Q: What is the starting design, and how does it sit on its target?

A: It is an antibody Fv, a VH and VL pair, modelled against a phage tail assembly protein from Streptomyces; the sequence shown may be one domain of it. Every structure and every verdict on binding here is computed, not measured. Residues are numbered sequentially along each chain.

Target: MTFSCADAMAEVENDYKSFELETRAGKSVKLKNLLLLPDAGLKSAMTILGSLDGAKGAGDVSELMPKLRDLLVLVADDTAALKREMADWPVGMAMTVVSAWQEATELGEAQPSEG

Starting design, VH then VL: VH: DVQLQESGPSLVKPSQTLSLTCSVTGDIKREGLWSWIRKFPGNRLEYMGYVFTPHFANYNPSLKSRISITRDTSKNQYYLDLNSVTTEDTATYYCANGLTYYWGQGTLVTVSA VL: DIVLTQSPATLSVTPGNSVSLSCRASQSVFNNVHWYQQKSHESPRLLIKYTSRRMSGIPSRFRGRGRGTRFRLSINSVETEDFGMYFCQQSFFMRFTFGGGTKLEIK

Structure prediction before any mutation:
């Protein structure tokens, strides 16, 4: 029996769910689970997430929106399609999508094998 | 089943460092956030911080100069160090995982001269 | 800081009656609010995540709703086992702030 990296990667991707986003242009963009990112990408994503501190940045749109855009671009598999879709987003839309991504990927949660 | 157990001193003097250990047993499906939370007298909860991987921790800004949360994956243990404690740090300390799905039983730490 | 304000601080109820507990955020946290129960001498227990998703084993009399800055936990037909502290928590901002709690007690 040969160990299949493709089969193993598919199993890892099933264990660490990503979020599927359909753009208004009909393109499908995958917003990846953090644990599917290479190490450098994970470090960058966690830095951005840590900087979403409500103490200083949450009430200021000019500081929050760039961070949300950078985070979404960092986790996207199709950055061009995502950037086109985000071009006219208000901050509320970006927050909605980040929130949906956090929920769908169960950001940092550990859970029993059975619920 | 996943079980979390806090251990460490129940009494610490002011200006000392409070050090607690969270030992984890059981089958965890995926990597997650490992958190420390405390409950003050009067039933107020405070989220202290977490470690996600050996290289990433994030702390409550009110504690950031005094707190360190670390892990030893070979021992399946997570640690809290809180420096320069005062009587205001008297609380029940919990370790928890994820969106606090699994909680330890808590350990009361009293800071008193 | 994100502040979660829970009201009332104490809620007295006769078993069999229904109650609604409030959690208000100082800014939008969308649906990223979670509810915990803590009975005397026990650790907190997660009841509901992401506003309305009941955890396994939580009775259907517990229901959550809300969005943005206003969230509620409803308990229909309160049972004697339901008395204790209830906390809301937000997880959109990485500080994971808790509310101040509501004590549910027997009238």
């Amino acid at each position: 029996m040969t160990f299949s990296c493709a089969d193993a990667m598919a199993e890892v991707e099933n264990d660490y769910k990503s979020f599927e986003l359909e753009t208004r242009a009909g393109k499908s963009v995958k917003l990846k689970n953090l644990l599917l990112l290479p190490d450098a990408g994970l470090k960058s994503a966690m830095t951005i997430l840590g900087s979403l501190d409500g103490a200083k940045g949450a009430g200021d749109v000019s500081e929050l929106m760039p961070k949300l855009r950078d985070l979404l671009v960092l986790v996207a598999d199709d950055t061009a399609a995502l950037k086109r879709e985000m071009a006219d987003w208000p901050v509320g839309m970006a927050m909605t999508v980040v929130s949906a991504w956090q929920e769908a990927t169960e950001l940092g949660e550990a859970q029993p094998s059975e619920g | 089943d996943v079980q979390l157990q806090e251990s460490g001193p129940s009494l610490v003097k002011p200006s000392q460092t409070l050090s607690l250990t969270c030992s984890v047993t059981g089958d965890i499906k995926r990597e997650g956030l490992w958190s420390w939370i405390r409950k003050f007298p009067g039933n107020r909860l405070e989220y202290m911080g977490y470690v996600f991987t050996p290289h990433f921790a994030n702390y409550n800004p009110s504690l950031k100069s005094r707190i360190s949360i670390t892990r030893d994956t070979s021992k399946n243990q997570y640690y809290l160090d809180l420096n320069s404690v005062t009587t205001e740090d008297t609380a029940t300390y919990y370790c928890a995982n994820g969106l606090t799905y699994y909680w330890g039983q808590g350990t009361l730490v009293t800071v008193s001269a | 800081d994100i502040v979660l304000t829970q009201s009332p601080a104490t809620l007295s109820v006769t078993p069999g009656n229904s109650v609604s507990l409030s959690c208000r955020a100082s800014q939008s946290v969308f649906n990223n609010v979670h509810w915990y129960q803590q009975k005397s001498h026990e650790s907190p227990r997660l009841l509901i995540k992401y506003t309305s998703r009941r955890m396994s084993g939580i009775p259907s009399r517990f229901r959550g709703r809300g969005r943005g800055t206003r969230f509620r936990l409803s308990i229909n037909s309160v049972e004697t086992e339901d008395f204790g502290m209830y906390f809301c928590q937000q997880s959109f901002f990485m500080r994971f702030t808790f509310g101040g709690g509501t004590k549910l007690e027997i009238k």

In the model, the VH lies along the target's tail-end loop, where VH Lys29 and VH Leu33 bond through their backbones to target Gln111 and Gly108, while VH Phe52 and VH Phe56 rest on target Met46. The VL covers neighbouring helices. VL Phe30 and VL Phe92 lie against target Met95 and Ser99, VL Phe93 meets Leu52, and VL Met94 meets Leu49 and Leu107. Around them, VL Lys49, Arg53 and Arg95 pair with target Glu109, Glu103 and Asp53. "The parent" below means the best design so far, which at the outset is this one.

Q: Would you be so kind as to tell me whether the K29H variant is predicted to bind more tightly or more loosely than the parent? VH Lys29, in CDR-H1, packs against target Gln111 and Ser113 and shares a backbone-to-backbone bond with Gln111.

A: Neither; it is predicted to bind about as well, and the parent stays. His29 keeps the backbone bond but loses the packing. That bond doesn't depend on the side chain, which may be why little changes.

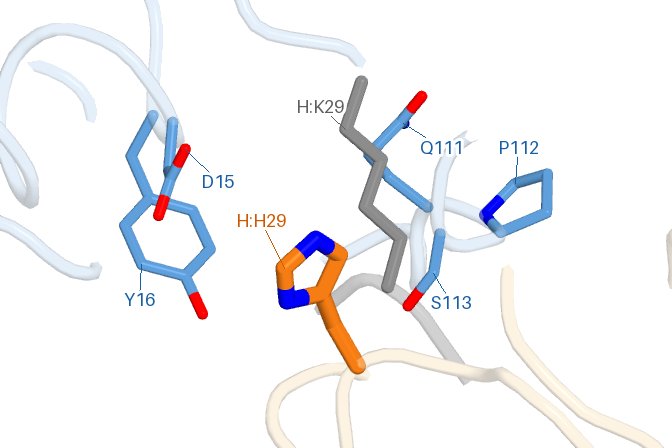
VH K29H, with the old side chain in gray, the new one in orange and target residues, including Asp15, Gln111 and Ser113, in blue. The close-ups each come from a single predicted structure, whose polar contacts are dashed; the text counts only contacts that most of the models share.

Q: Is Y50E a predicted upgrade over the parent for binding? VL Tyr50, in CDR-L2, packs on target Glu103.

A: No, it's a steep downgrade by prediction, and the parent stays. The model can't place Glu50 with any confidence. The likely trouble is charge: an acid now faces an acidic stretch of the target.

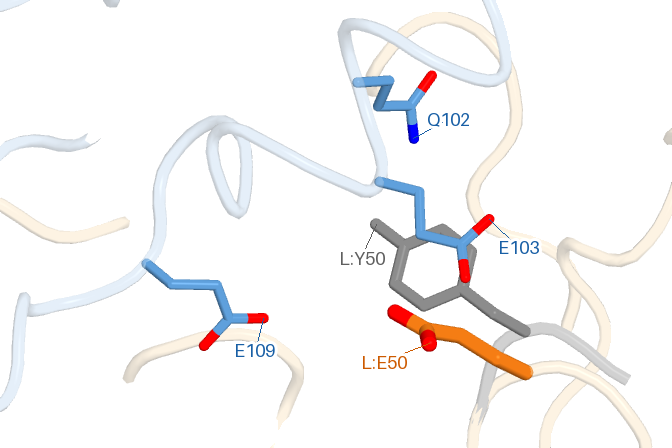
VL Y50E beside target Gln102, Glu103 and Glu109.

Q: F92L with M94F: keep or toss, by predicted binding? Both are in CDR-L3. VL Phe92 packs on target Met95 and Ser99 and bonds through its backbone to Gln102; VL Met94 packs on Leu49 and Leu107.

A: Keep; binding is predicted to improve, and the pair becomes the new parent. Leu92 makes only slight contact, while Phe94 covers Leu49, Trp101, Gln102 and Leu107 and its backbone bonds to Gln102. The broader aromatic surface at 94 may help, but the two replacements arrive together, so neither earns the credit alone.

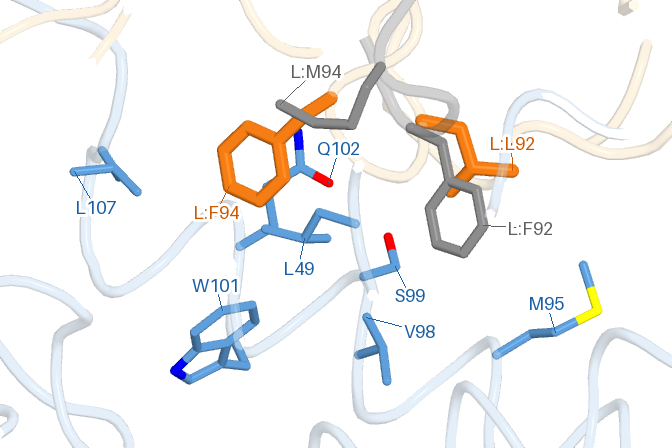
VL M94F and F92L near target Leu49, Met95, Trp101, Gln102 and Leu107.

Q: Is the F93N variant predicted to bind more tightly or more loosely than the parent? VL Phe93, in CDR-L3, packs on target Leu52, Leu68, Met95 and Val98, and its backbone bonds to Gln102.

A: Far more loosely, by prediction, so the parent stays. Asn93 keeps the backbone bond but touches only Leu52. A small polar side chain probably makes a poor substitute for a large greasy ring among greasy neighbours.

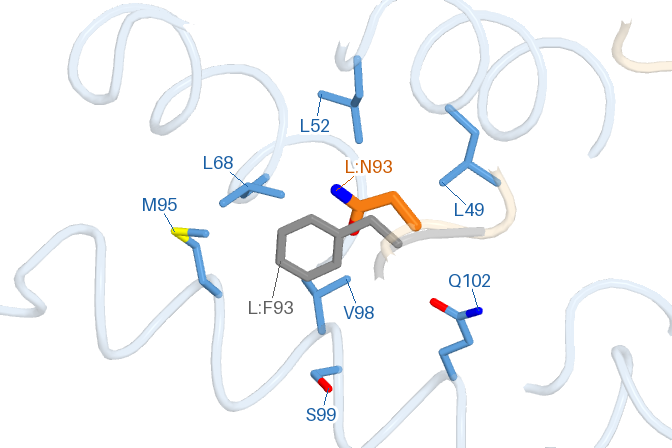
VL F93N among target Leu52, Leu68, Met95, Val98 and Gln102.

Q: Is K49T a predicted upgrade over the parent for binding? VL Lys49, a framework residue, forms a salt bridge with target Glu109.

A: No, it's a sideways move in the predictions, and the parent stays. Thr49 loses the salt bridge and hardly meets Glu109, though VL Arg53 gains packing on Glu103. This one charge pair seems to contribute little by itself.

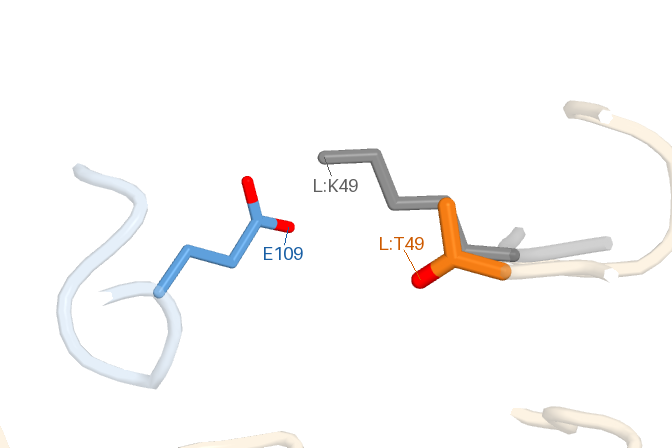
VL K49T beside target Glu109.

Q: I28Y: keep or toss, by predicted binding? VH Ile28, in CDR-H1, only grazes the target between Ala110 and Ser113.

A: Either; predicted binding is unaffected, and the parent stays. Residue 28 now bonds to Ser113, but through its backbone. The larger tyrosine side chain shows no steady contact of its own, which fits the flat result.

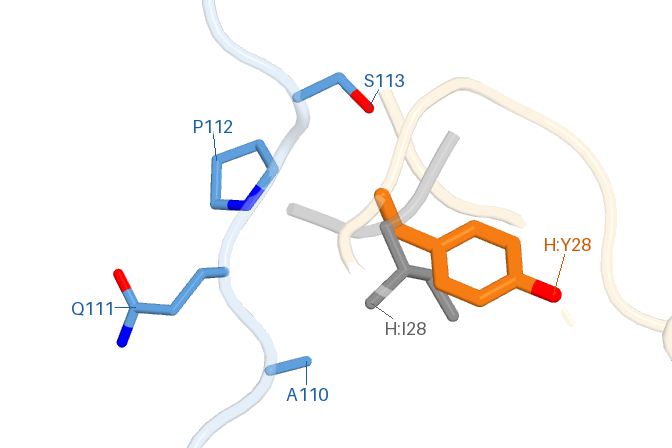
VH I28Y near target Ala110, Gln111, Pro112 and Ser113.

Q: And the L33M variant: is its predicted binding tighter or looser than the parent's? VH Leu33, in CDR-H1, packs on target Gly108.

A: Neither; it is expected to bind about equally well, and the parent stays. Met33 also packs on Gly108, and the two side chains are similarly greasy. Bonds from VH Lys29 to Gln111 and from VH Asn97 to the backbone of Ala110 drop out of the model without a clear penalty.

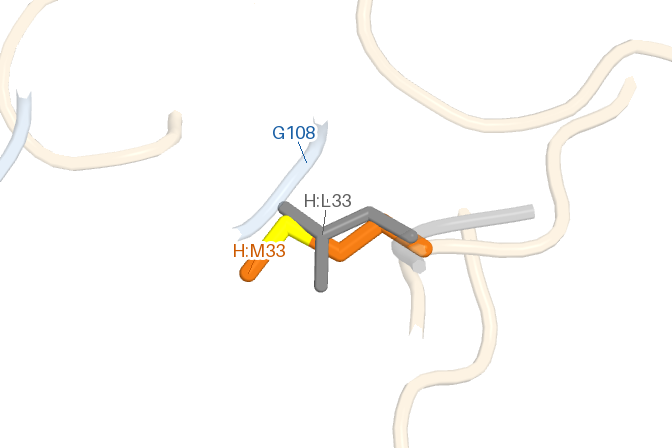
VH L33M against target Gly108.

Q: Is Y101E a predicted upgrade over the parent for binding? VH Tyr101, in CDR-H3, makes slight contact with target Glu109 and Ala110.

A: No, another sideways move as modelled; the parent stays. Glu101 packs on Ala110. VH Pro61 gains contact with Asp53, while VH Asp27 and Asn97 lose theirs with Ser113 and Ala110. With so little resting on the tyrosine here, its loss may simply cost little.

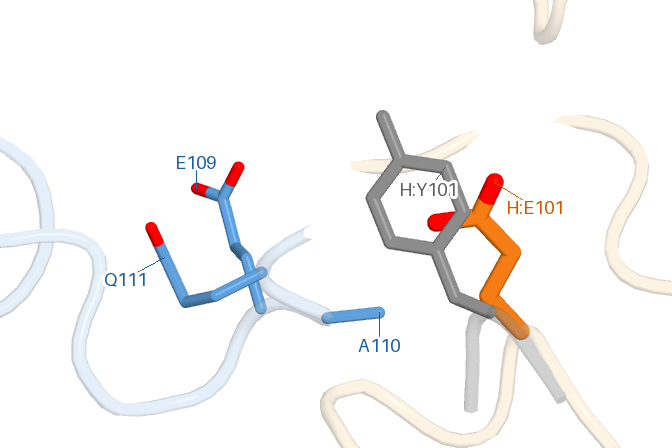
VH Y101E near target Glu109, Ala110 and Gln111.

Q: N32H: keep or toss, by predicted binding? VL Asn32, in CDR-L1, hydrogen-bonds to target Ser99.

A: Keep; binding is predicted to improve, and this becomes the new parent. His32 bonds to the backbone of Ser99 and also packs on Ser99 and Gln102. Histidine is larger than asparagine yet still polar, so it can plausibly cover more surface without giving up a hydrogen bond.

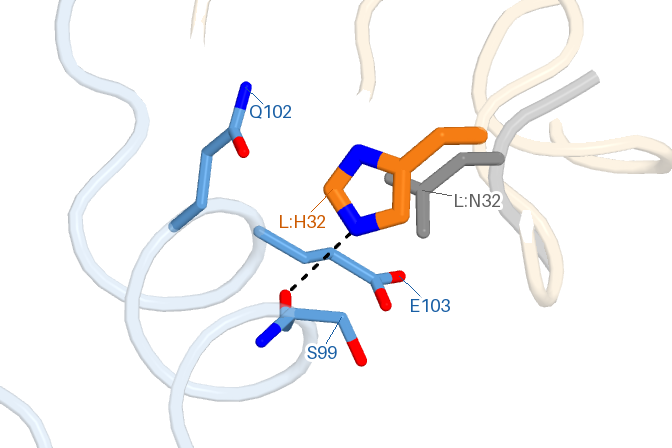
VL N32H beside target Ser99, Gln102 and Glu103.

Q: Is the F56Y variant predicted to bind more tightly or more loosely than the parent? VH Phe56, in CDR-H2, packs on target Met46.

A: Neither, according to the model; the parent stays. Tyr56 spreads over Leu42, Lys43 and Met46, while VH Lys29 loses a backbone bond to Ser113. Both residues offer an aromatic ring, which may explain the similar result.

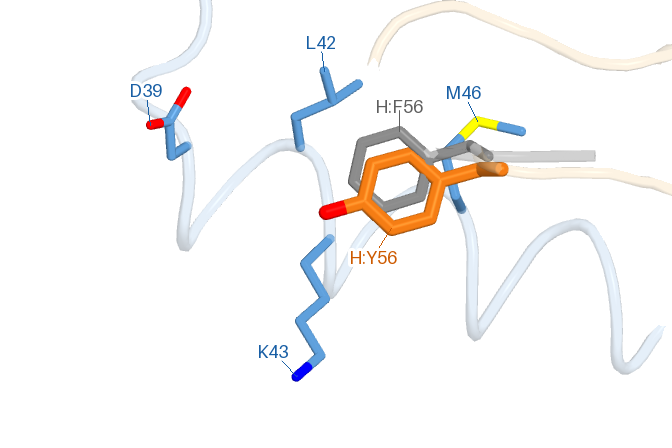
VH F56Y near target Leu42, Lys43 and Met46.

Q: Is K29R, combined with VL R95K, a predicted upgrade over the parent for binding? VH Lys29 now has a salt bridge with target Asp15, packs on Asp15 and Gln111, and makes backbone bonds to Gln111 and Ser113. VL Arg95, in CDR-L3, packs on Leu52 and Asp53 and pairs with Asp53.

A: No, it's a predicted sideways move, and the parent stays. Arg29 holds no steady contact, and Lys95 keeps only its packing on Asp53. The contacts don't explain why losing so much at VH 29 leaves the ranking level.

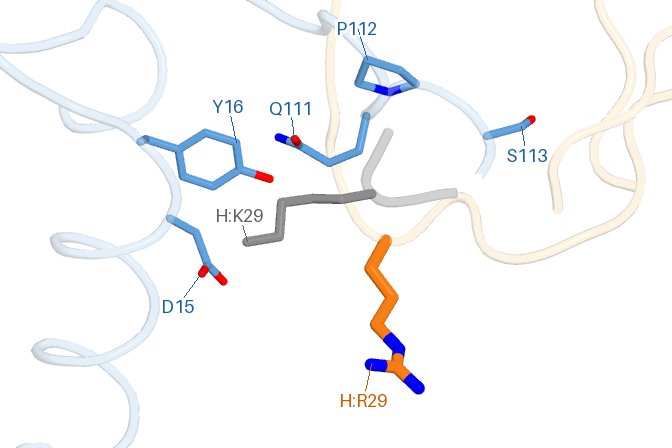
VH K29R near target Asp15, Tyr16, Gln111 and Ser113.

Q: K29I with L33M, both in the VH: keep or toss, by predicted binding? Lys29 makes the Asp15, Gln111 and Ser113 contacts just described, and Leu33 packs on target Gly108.

A: Either; binding is predicted to hold level, and the parent stays. Ile29 has no steady contact, and Met33 shifts to Leu107. VL Tyr50 gains a bond to Glu109, while VH Asp27 and Ile28 lose contacts. Even an uncharged residue is tolerated at VH 29 in this pairing, so the lysine's charge appears dispensable.

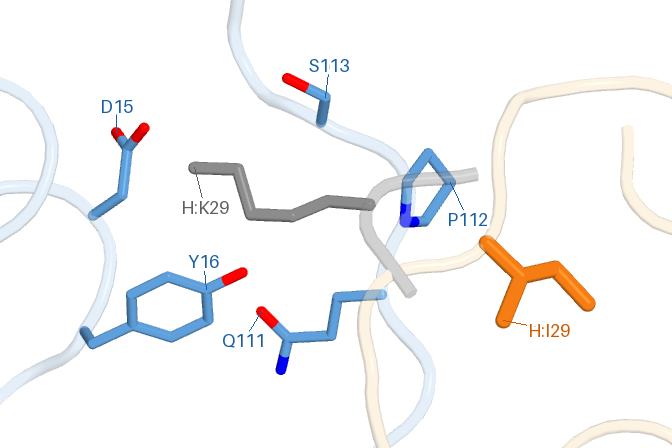
VH K29I near target Asp15, Tyr16, Gln111 and Ser113.

Q: Taken alone, is the R95K variant predicted to bind more tightly or more loosely than the parent? VL Arg95 packs on target Leu52 and Asp53 and forms a salt bridge with Asp53.

A: Neither; the prediction is about equal, and the parent stays. Lys95 keeps the salt bridge and the packing on Asp53, and adds a bond to the backbone of Leu49. Keeping the positive charge opposite an acid is the likely reason.

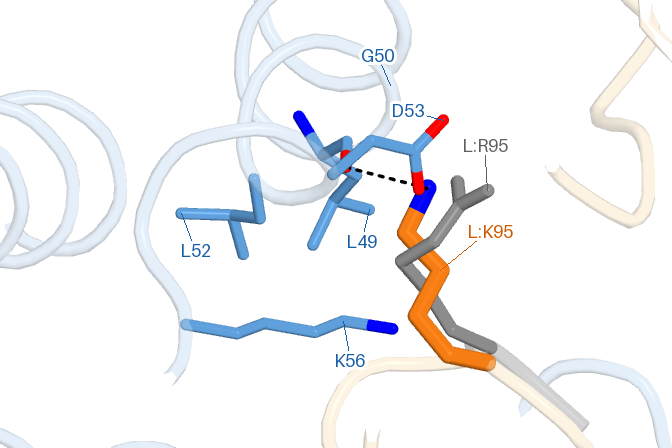
VL R95K near target Leu49, Leu52 and Asp53.

Q: Is VH Y50L, made together with VL F30L, a predicted upgrade over the parent for binding? VH Tyr50, in CDR-H2, has no steady contact in the parent. VL Phe30, in CDR-L1, packs on target Met95, Thr96 and Ser99.

A: No, it's a large downgrade by prediction, and the parent stays. Leu50 still touches nothing steadily, Leu30 keeps only Met95, and VH Phe56 loses Met46. The smaller, non-aromatic side chain at VL 30 is a plausible cause, but the pair isn't separated.

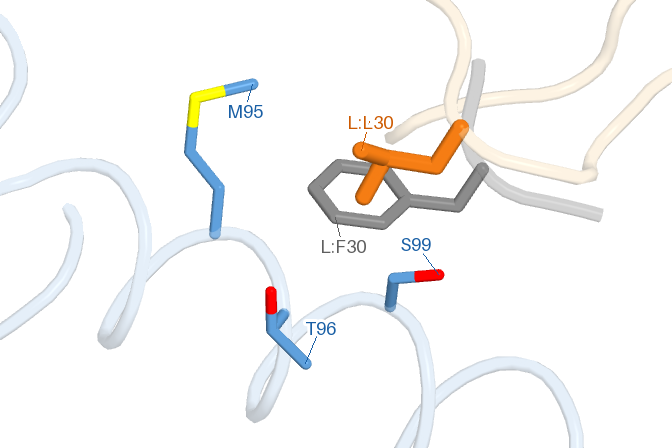
VL F30L beside target Met95, Thr96 and Ser99.

Q: K29N with L99Y, both in the VH: keep or toss, by predicted binding? Lys29 holds its contacts with target Asp15, Gln111 and Ser113; Leu99, in CDR-H3, packs on Glu109.

A: Either; predicted binding is about the same, and the parent stays. Asn29 only brushes Gln111. Tyr99 still packs on Glu109 and adds bonds to the backbones of Leu107 and Gly108, the latter from its own backbone. VL Gln27 gains a bond to the backbone of Ala58, and VH Asp27 loses one to Ser113. Gains and losses may offset each other.

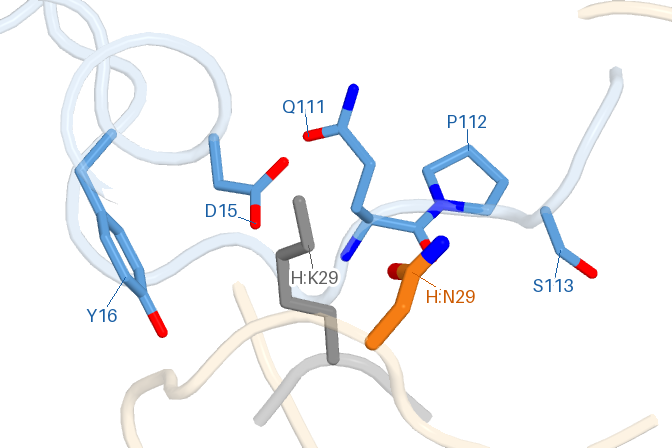
VH K29N near target Asp15, Tyr16, Gln111 and Ser113.

Q: Is the variant with VH E31V and VL H32E predicted to bind more tightly or more loosely than the parent? VH Glu31, in CDR-H1, packs on target Leu35; VL His32 packs on Ser99 and Gln102 and bonds to the backbone of Ser99.

A: Far more loosely, the model predicts, so the parent stays. Val31 makes only passing contact. Glu32 bonds to Ser99 and Gln102 but loses the packing, and VH Leu99 loses Glu109. A new negative charge near Glu103 may hurt, though the paired replacements leave this unproven.

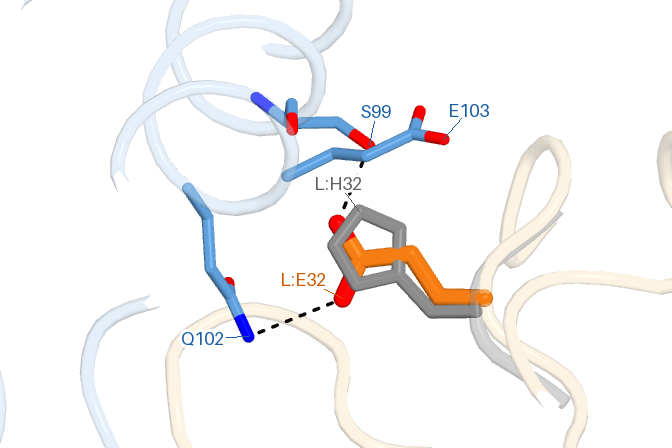
VL H32E beside target Ser99, Gln102 and Glu103.

Q: Is F30T with F93E, both in the VL, a predicted upgrade over the parent for binding? Phe30 packs on target Met95, Thr96 and Ser99; Phe93 packs on Leu52, Leu68, Met95 and Val98, with a backbone bond to Gln102.

A: No, it's a severe downgrade as predicted, and the parent stays. Neither new side chain can be placed reliably. Swapping two greasy rings for polar or charged groups probably suits this greasy surface badly, but the step can't divide the blame.

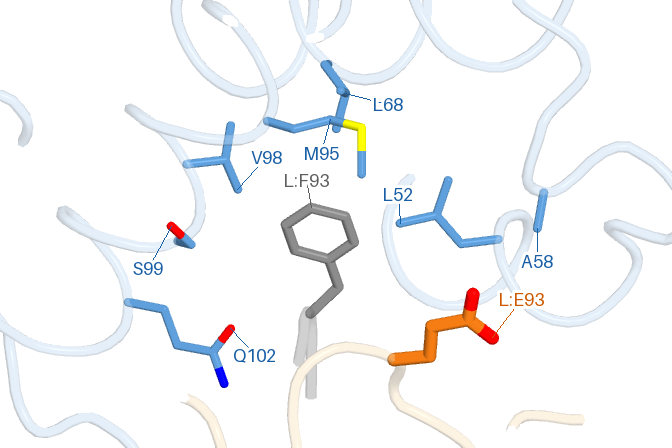
VL F93E, laid onto the earlier design's pose, near target Leu52, Leu68, Met95, Val98 and Gln102.

Q: Which design comes out best overall?

A: The one carrying VL F92L, M94F and N32H. It is predicted to bind far better than the starting design, although its modelled interface is only moderately confident.

Final design, VH then VL: VH: DVQLQESGPSLVKPSQTLSLTCSVTGDIKREGLWSWIRKFPGNRLEYMGYVFTPHFANYNPSLKSRISITRDTSKNQYYLDLNSVTTEDTATYYCANGLTYYWGQGTLVTVSA VL: DIVLTQSPATLSVTPGNSVSLSCRASQSVFNHVHWYQQKSHESPRLLIKYTSRRMSGIPSRFRGRGRGTRFRLSINSVETEDFGMYFCQQSLFFRFTFGGGTKLEIK

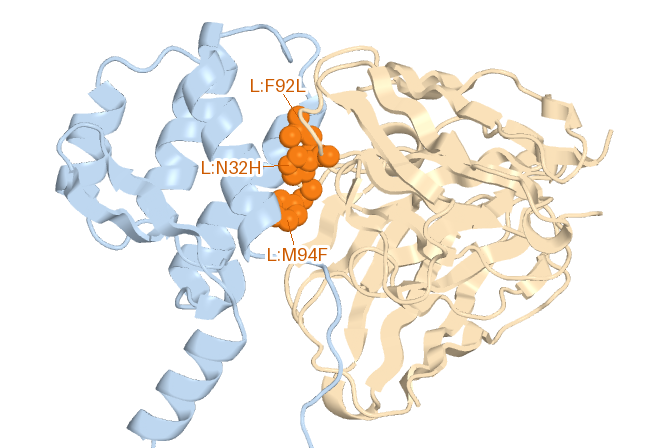
The whole final complex, target in pale blue and binder in pale orange, with side chains that differ from the start as orange spheres.

Q: What does this target want from a binder?

A: The predictions favor a VL that brings aromatic bulk to the greasy helix surface around target Leu52, Leu68, Met95 and Val98. VL 93 is the clearest case: phenylalanine suits it, asparagine alone is far worse, and glutamate fares badly in a pair. VL 30 probably wants phenylalanine too, though both of its replacements are tested only in company. Leucine at VL 92 with phenylalanine at VL 94 is favored as a set.

At VL 32, beside target Ser99 and Gln102, histidine is favored over asparagine, and glutamate looks risky. At VL 50 the predictions disfavor an acid, plausibly because target Glu103 lies against it. At VL 95, either arginine or lysine serves opposite Asp53, whereas the lysine at VL 49 seems replaceable.

The VH looks more forgiving. Positions 28, 33, 56 and 101 each accept the single replacement tried, and VH 29 accepts several, alone or in pairs. Tyrosine at VH 99 is tolerated alongside K29N. VH 31 remains unsettled, because its only replacement comes with a change at VL 32. The predictions therefore favor protecting the VL aromatics first, keeping acids away from VL 50 and VL 93, and treating the VH edge as the freer place to vary.